Researcher: How does the starting nanobody sit on its target, a TfoX N-terminal domain-containing protein from a Thermoplasmata archaeon?

Target sequence: MKLYHEERMDPIREAFEADVLLMPDVFPRKMMGCPCYMAGNKMFATIEDDAIVITKLGEEDRETLMAEHDAGPFTHGTKVMSKWMKVPIEKEDDLDVILPFVVKSYEAAAKEYEAGR

Starting nanobody: QVQLQESGGGLVQAGGSLRLSCAGSGRTDDIRRMAWFRQAPGKEREFVSSIGWKVDVTVYRDSVKGRFTIARDNAANAVYLQMNSLKPEDTAVYYCAAANRYDKQIYWGQGTQVTVSS

Folding the sequences together gives this model.
Amino acid sequence: MKLYHEERMDPIREAFEADVLLMPDVFPRKMMGCPCYMAGNKMFATIEDDAIVITKLGEEDRETLMAEHDAGPFTHGTKVMSKWMKVPIEKEDDLDVILPFVVKSYEAAAKEYEAGR
Amino acid sequence: QVQLQESGGGLVQAGGSLRLSCAGSGRTDDIRRMAWFRQAPGKEREFVSSIGWKVDVTVYRDSVKGRFTIARDNAANAVYLQMNSLKPEDTAVYYCAAANRYDKQIYWGQGTQVTVSS
């Protein structure tokens, strides 16, 4: 099953990377063919299908994403990752709207990374 | 292909204000975001704030929220950082940075010193 659609999503990925690579200790990786983004060794976001998946948000921010940005829980096969928010992205401007949530996820991941060092 | 030049740093008393400017030149039409970073002696460079070049979405580190404001002027190819209620902990060299969506390179200015005395 192909989970990353290069032709459609590479322009979105390039813009997303320009946003997140500004932040310290961000490391791009591949997981199951999908771009993923680490603060140190803690993942804070990944790109799958036509969406950004944000992985380290608190409950209030998850509720806001679901209410205002058409986000839903991430699923992989039959597995539901209820704390991972899958946010549909059609165009580059959609990234700008969700970037504050991506940064919050990064900050949580970075804090976890620092605590475990 | 982007050159950045900071200005506006200096010495200021705690509680005071400074306004930093960053002028961009060269290939600025591909910039996705502009940012401010800072580096205190013996510490790693840290993110302060960023702003989208076309969409006015700002990001701030928690410790400067409510005190610092980032702004842009596309006609002047410039970004600004208004720093209010300055604390000695804000003492650092402040760097302007630009991210281009087409290459993964971050473009950096040379930095401007901000010193906050108690």

Modeller: All structures and binding changes here are computed predictions, not measurements, and numbering runs sequentially along each chain. The nanobody covers acidic helices and an adjoining loop. Its Arg32 forms salt bridges with target Asp19, Glu92 and Asp96, and its Arg101 also pairs with Glu92. Its CDR2 valines rest on the helix bearing target Leu99, while its Phe37, Ala99 and Ile106 gather around target Leu22.

Researcher: What happens with Arg32→Leu in CDR1 and Arg101→Ala in CDR3?

Modeller: That gives a large predicted loss, with no reliable pose. Both arginines pair with target carboxylates, which neither leucine nor alanine can do, so removing those charges is a likely cause. The start remains the parent, the best design so far, on which each candidate is built.

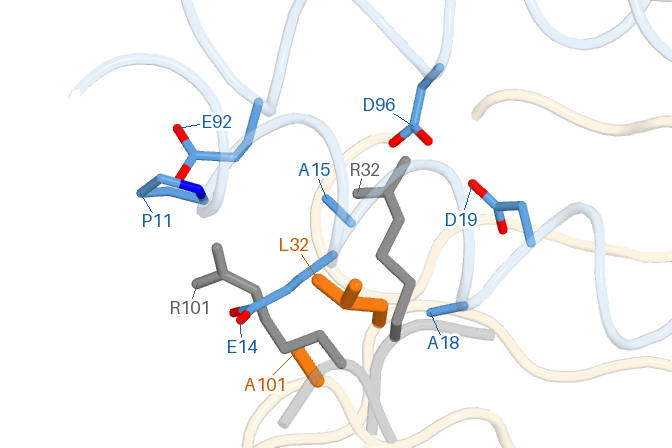
Arg32→Leu and Arg101→Ala near target Asp19, Glu92 and Asp96, with old side chains gray, new ones orange and target residues blue. Here and below, any dashes link polar atoms that lie close in one sampled model; some don't hold up in repeat predictions, and the text doesn't count them.

Researcher: And Arg32→Tyr with Arg33→Thr, both in CDR1?

Modeller: Predicted binding is essentially unchanged, so the parent stays. Tyr32 gives up the salt bridges and only grazes the target, while position 33 trades target Asp19 and Leu99 for Leu22. The pose shifts, bringing binder Phe47 onto target Pro24 and binder Val59 onto target Met23. That packing may offset the missing charges.

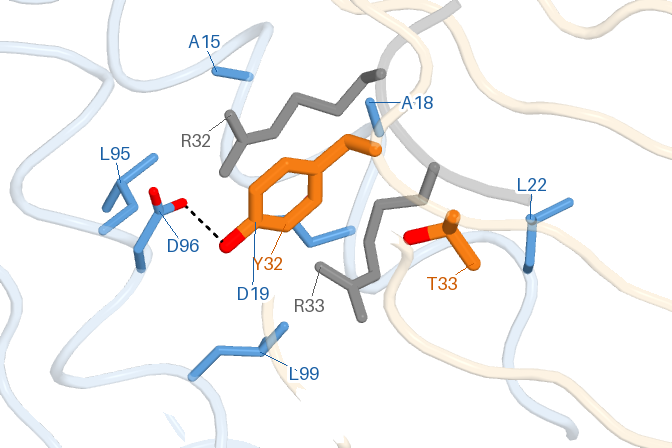
Arg32→Tyr and Arg33→Thr with target Asp19, Leu22, Asp96 and Leu99.

Researcher: What about Arg101→His and Ile106→Leu in CDR3?

Modeller: A predicted loss. His101 offers target Glu92 a hydrogen bond in place of a salt bridge, probably a poorer match since histidine is mostly neutral. Leu106 still touches target Leu22, but binder Ala99 no longer does, and binder Arg32 leaves target Ala18.

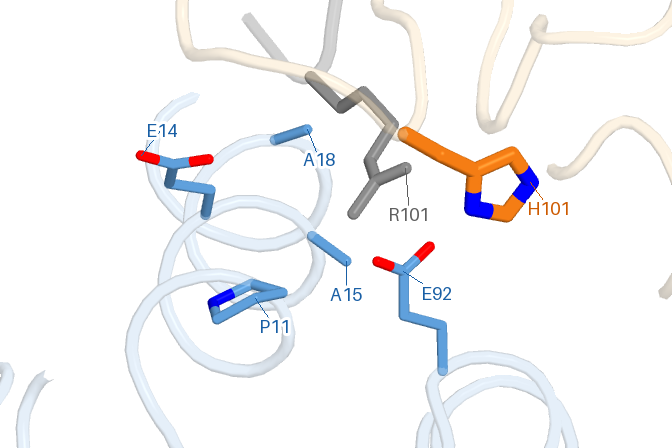
Arg101→His beside target Ala15, Ala18 and Glu92.

Researcher: How does Arg33→Lys fare with Val55→Ile in CDR2?

Modeller: The predicted loss is large, and no dependable pose emerges. In the parent, Arg33 lies against target Asp19 and Leu99, and Val55 against target Asp96. Both substitutions are conservative, and those contacts don't explain so big a drop.

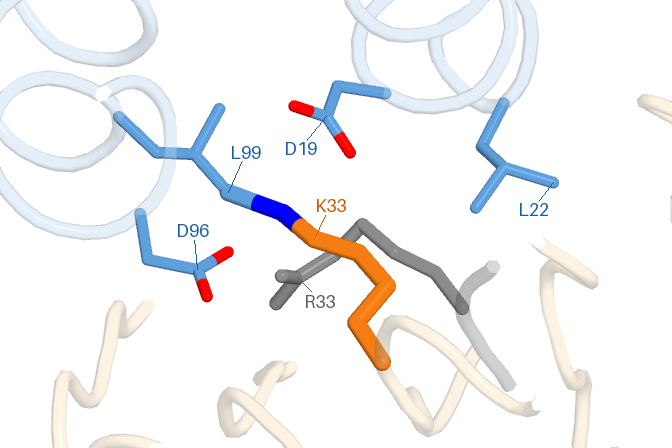
Arg33→Lys among target Asp19, Leu22, Asp96 and Leu99.

Researcher: Suppose the candidate has Arg32→Lys and Arg101→Phe.

Modeller: It shows a predicted loss. Lys32 keeps the bridges to target Asp19 and Asp96, but not the one to Glu92 or the hydrogen bond to the Ala15 backbone. Phe101 merely brushes target Glu14. Glu92 thus loses both positive partners, which plausibly accounts for the decline.

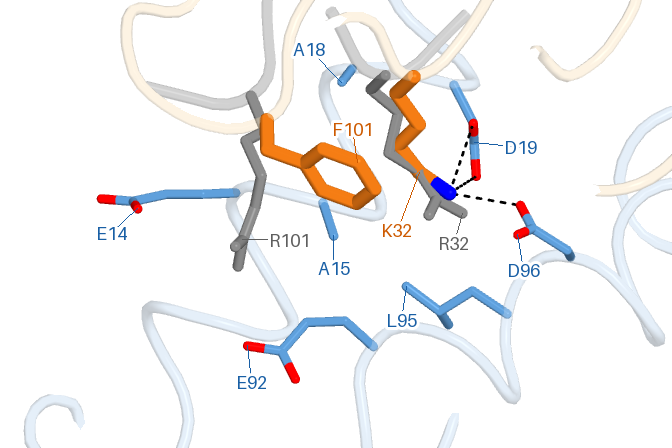
Arg32→Lys and Arg101→Phe near target Glu14, Asp19, Glu92 and Asp96.

Researcher: What comes of Arg33→Ile with Gly52→Pro in CDR2?

Modeller: A large predicted gain, and this becomes the parent. Ile33 keeps the contact with target Asp19 and releases Leu99, which is now met by Pro52, where glycine had no steady contact. The pose shifts: binder Phe47 settles on target Leu22 and Pro24, and binder Lys54 pairs with target Asp93. Binder Arg32 loses its backbone hydrogen bond, and binder Val57 and Val59 each drop a contact. A compact residue at 33 may make room for proline's nonpolar ring, though neither substitution is tested alone.

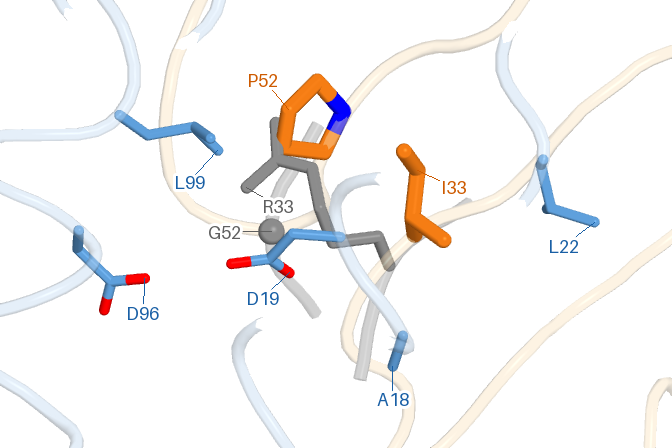
Arg33→Ile and Gly52→Pro with target Asp19, Leu22 and Leu99.

Researcher: From that parent, what do Thr58→Trp in CDR2 and Arg101→Asp do?

Modeller: They bring a large predicted loss and leave the pose unresolved. Thr58 has no steady target contact, so tryptophan's effect is unclear. Aspartate replaces the positive partner of target Glu92 with a negative charge, which is expected to repel it.

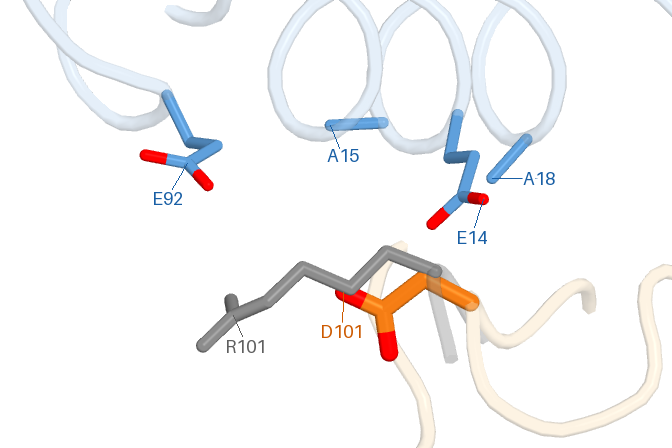
Arg101→Asp near target Glu14, Ala15 and Glu92.

Researcher: And Arg32→Thr together with Ile106→His?

Modeller: Here the predicted loss is large. Thr32 makes a hydrogen bond to target Asp19 where arginine bridges both Asp19 and Asp96, presumably because it lacks the reach and charge. His106 keeps target Leu22 and adds Leu21 and a hydrogen bond to the Ala18 backbone. In the shifted pose, binder Arg101 takes over the two aspartates, but binder Lys54 loses target Asp93 and binder Phe47 leaves target Leu22.

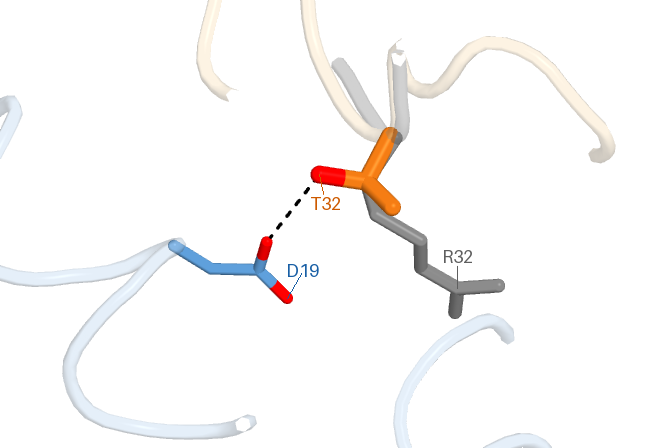
Arg32→Thr beside target Asp19, with the old binder laid onto the new pose.

Researcher: What about Arg101→Lys and Asp103→Asn in CDR3?

Modeller: This candidate makes a predicted gain and takes over as parent. Lys101 preserves the packing on target Ala15 and the salt bridge to Glu92, and binder position 103 has no steady contact before or after. The contacts therefore don't explain the gain. Removing a negative charge may help against such an acidic surface.

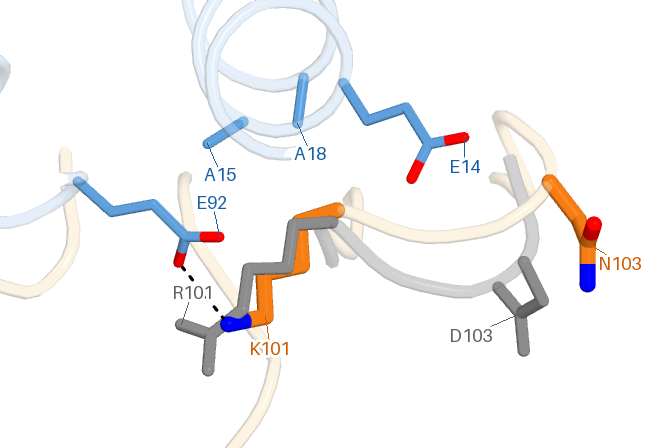
Arg101→Lys and Asp103→Asn with target Glu14, Ala15 and Glu92.

Researcher: How do Arg32→Phe and Ile33→Tyr compare with that parent?

Modeller: They produce a large predicted loss, without a trustworthy pose. Phenylalanine cannot replace the salt bridges to target Asp19 and Asp96, and tyrosine may be too bulky where Ile33 rests on Asp19.

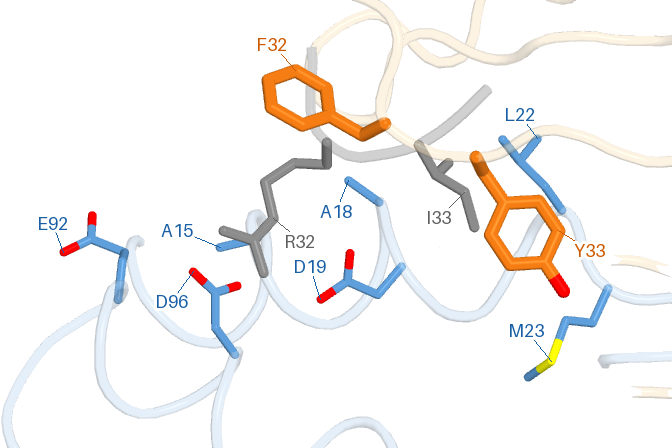
Arg32→Phe and Ile33→Tyr near target Asp19, Leu22 and Asp96.

Researcher: And Val55→Ala with Asn100→Met in CDR3?

Modeller: Again, a large predicted loss. Val55 lightly touches target Asp96 and Pro100, whereas Ala55 packs on Pro100. Met100 gives up asparagine's faint contact with target Ala18. Elsewhere, binder Pro52, Val59 and Lys101 lose their packing on target Leu99, Met23 and Ala15, respectively, suggesting that these peripheral positions help seat the loops.

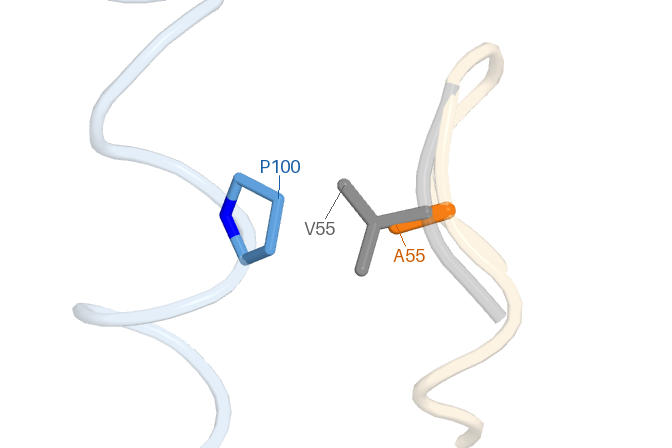
Val55→Ala beside target Pro100, with the old binder laid onto the new pose.

Researcher: What follows from Arg32→Gly and Tyr102→Ser in CDR3?

Modeller: A large loss is predicted. Gly32 hardly reaches target Asp19, and both of arginine's bridges disappear. Ser102 skims target Glu14, as tyrosine does. Binder Ala99 gains packing on target Ala18, but binder Lys101 loses its bridge to target Glu92 and binder Val59 leaves target Val103. The missing charge pairs probably dominate.

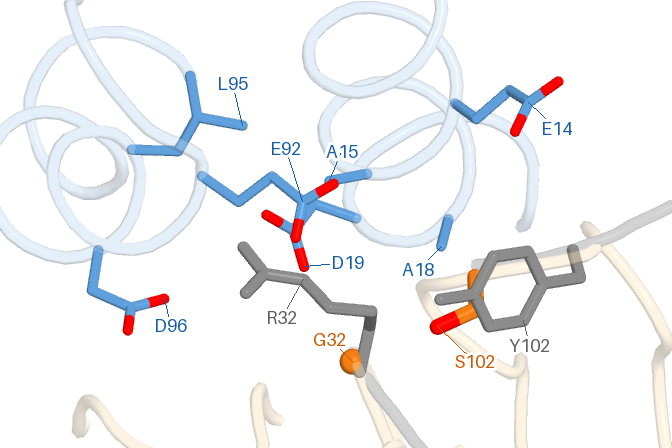
Arg32→Gly and Tyr102→Ser with target Glu14, Asp19, Glu92 and Asp96.

Researcher: What if Arg32→Phe comes with Ile33→His?

Modeller: That is a large predicted loss too, with the placement uncertain. The charge facing target Asp19 and Asp96 is gone, and histidine does no apparent good in isoleucine's place against Asp19. Since both aromatic variants at 33 come with Phe32, their own effect is unknown.

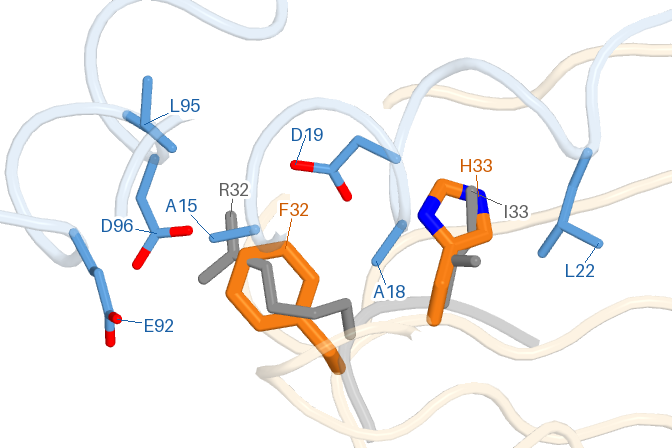
Arg32→Phe and Ile33→His near target Asp19, Leu22 and Asp96.

Researcher: How about Val57→Leu and Val59→Ala in CDR2?

Modeller: The pair yields a large predicted loss and no credible pose. Val57 sits on target Pro100 and Val103, and Val59 on target Met23 and Val103. Enlarging one and trimming the other may spoil a close nonpolar fit.

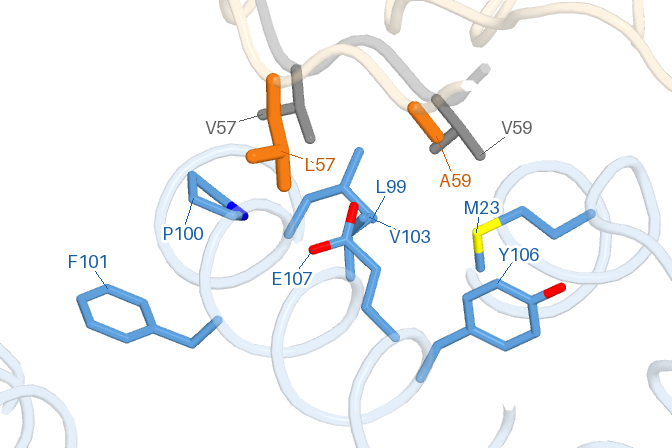
Val57→Leu and Val59→Ala facing target Met23, Pro100 and Val103.

Researcher: And Ala35→Thr in CDR1 with Asn100→Leu?

Modeller: A large predicted loss, with no well-defined complex. Ala35 only grazes target Leu22, and Asn100 target Ala18, so lost contacts explain little. Threonine may crowd the interface, or the loop may need its asparagine, as both nonpolar replacements there accompany losses.

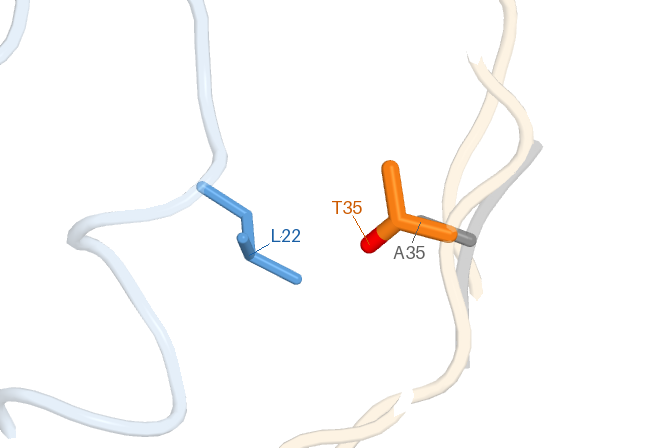
Ala35→Thr beside target Leu22, with the variant laid onto the earlier design's pose.

Researcher: What does Arg32→Lys do alongside Tyr102→Trp?

Modeller: The result is a predicted loss. Lys32 retains the bridges to target Asp19 and Asp96, and Trp102 touches target Glu14 as lightly as tyrosine does. Binder Val57 picks up target Leu99, but binder Lys101 loses target Ala15 and the Glu92 bridge. That bridge also goes in the Ser102 candidate, so Tyr102 may help position Lys101, although both candidates alter position 32 too.

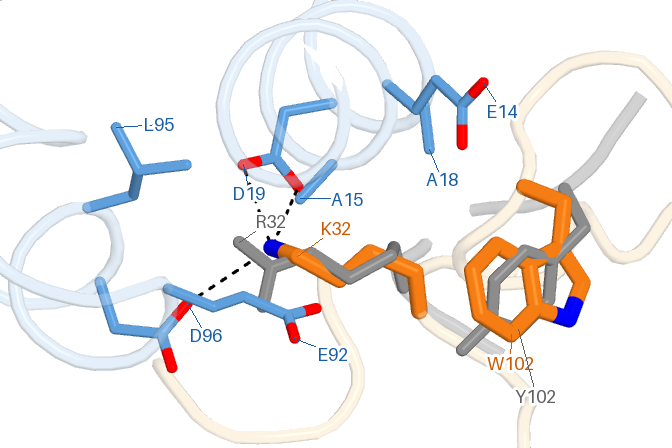
Arg32→Lys and Tyr102→Trp with target Glu14, Asp19, Glu92 and Asp96.

Researcher: And Arg32→His with Ala99→Leu in CDR3?

Modeller: The predicted loss is large, and the pose cannot be pinned down. Histidine is shorter than arginine and usually uncharged, a poor partner for target Asp19 and Asp96. Binder Ala99 just reaches target Ala18 and Leu22, where leucine may not have room.

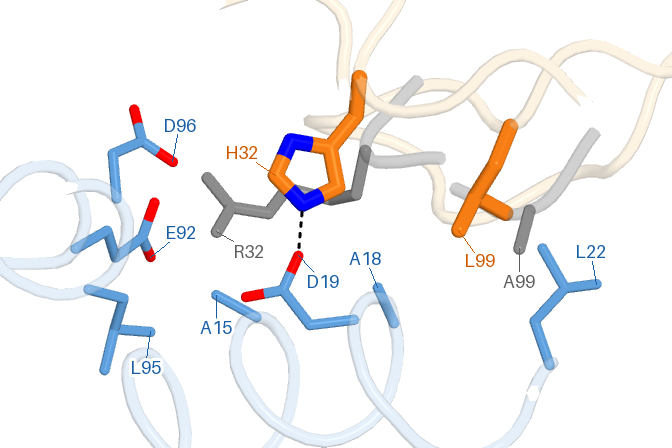
Arg32→His and Ala99→Leu near target Ala18, Asp19, Leu22 and Asp96.

Researcher: What about Lys104→Gly and Ile106→Val in CDR3?

Modeller: A predicted gain makes this the new parent. Lys104 lies close to the like charge of target Arg13, and glycine removes that likely repulsion without making a contact itself. Val106 still packs on target Leu22, and binder Ala99 now packs on target Ala18. Charge relief and a closer fit could both contribute.

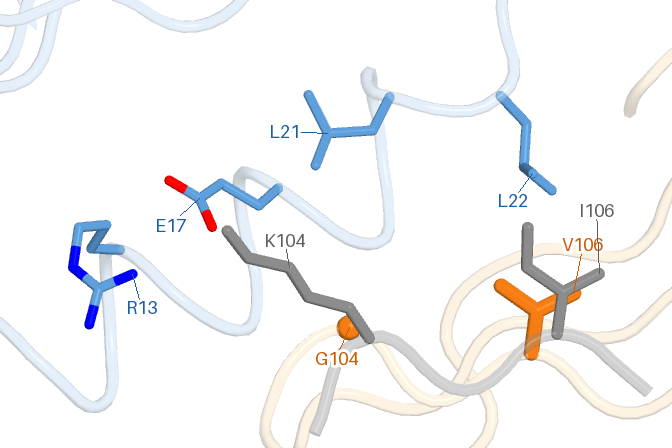
Lys104→Gly and Ile106→Val with target Arg13, Glu17 and Leu22.

Researcher: Which design is best overall?

Modeller: That one, carrying Arg33→Ile, Gly52→Pro, Arg101→Lys, Asp103→Asn, Lys104→Gly and Ile106→Val. It shows a large predicted gain over the start, with a confidently modelled interface.

Final nanobody: QVQLQESGGGLVQAGGSLRLSCAGSGRTDDIRIMAWFRQAPGKEREFVSSIPWKVDVTVYRDSVKGRFTIARDNAANAVYLQMNSLKPEDTAVYYCAAANKYNGQVYWGQGTQVTVSS

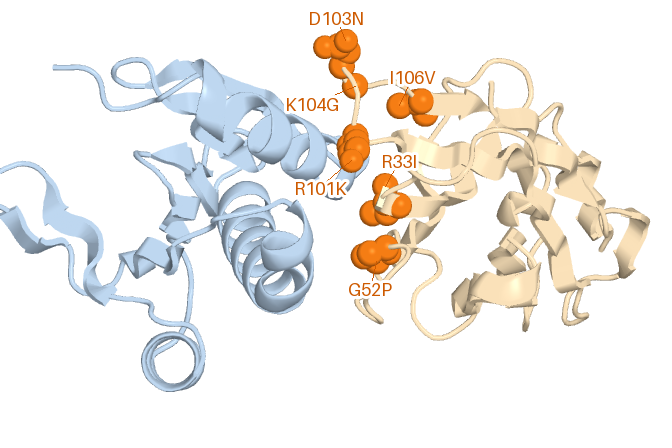
The whole final complex, with the target pale blue, the binder pale orange and side chains that differ from the start as orange spheres.

Researcher: So what does this target want from a binder?

Modeller: The predictions favor long, positive side chains facing its acidic residues: binder Arg32 for target Asp19 and Asp96, binder Lys54 for target Asp93, and binder Lys101 for target Glu92.

They also favor closely fitted nonpolar packing. Binder Phe37, Phe47 and Val106 surround target Leu22, and binder Pro52 covers target Leu99. Binder valines 55, 57 and 59 line target Pro100, Val103 and Met23, while binder Ile33 and Ala99 rest on target Asp19 and Ala18.

In the binder, the predictions argue against replacing Arg32, removing the positive charge at 101, resizing the CDR2 valines, enlarging Ala35 or Ala99, making Asn100 nonpolar, or putting a positive charge near target Arg13. Because the substitutions all come in pairs, each preference at a single position remains an inference.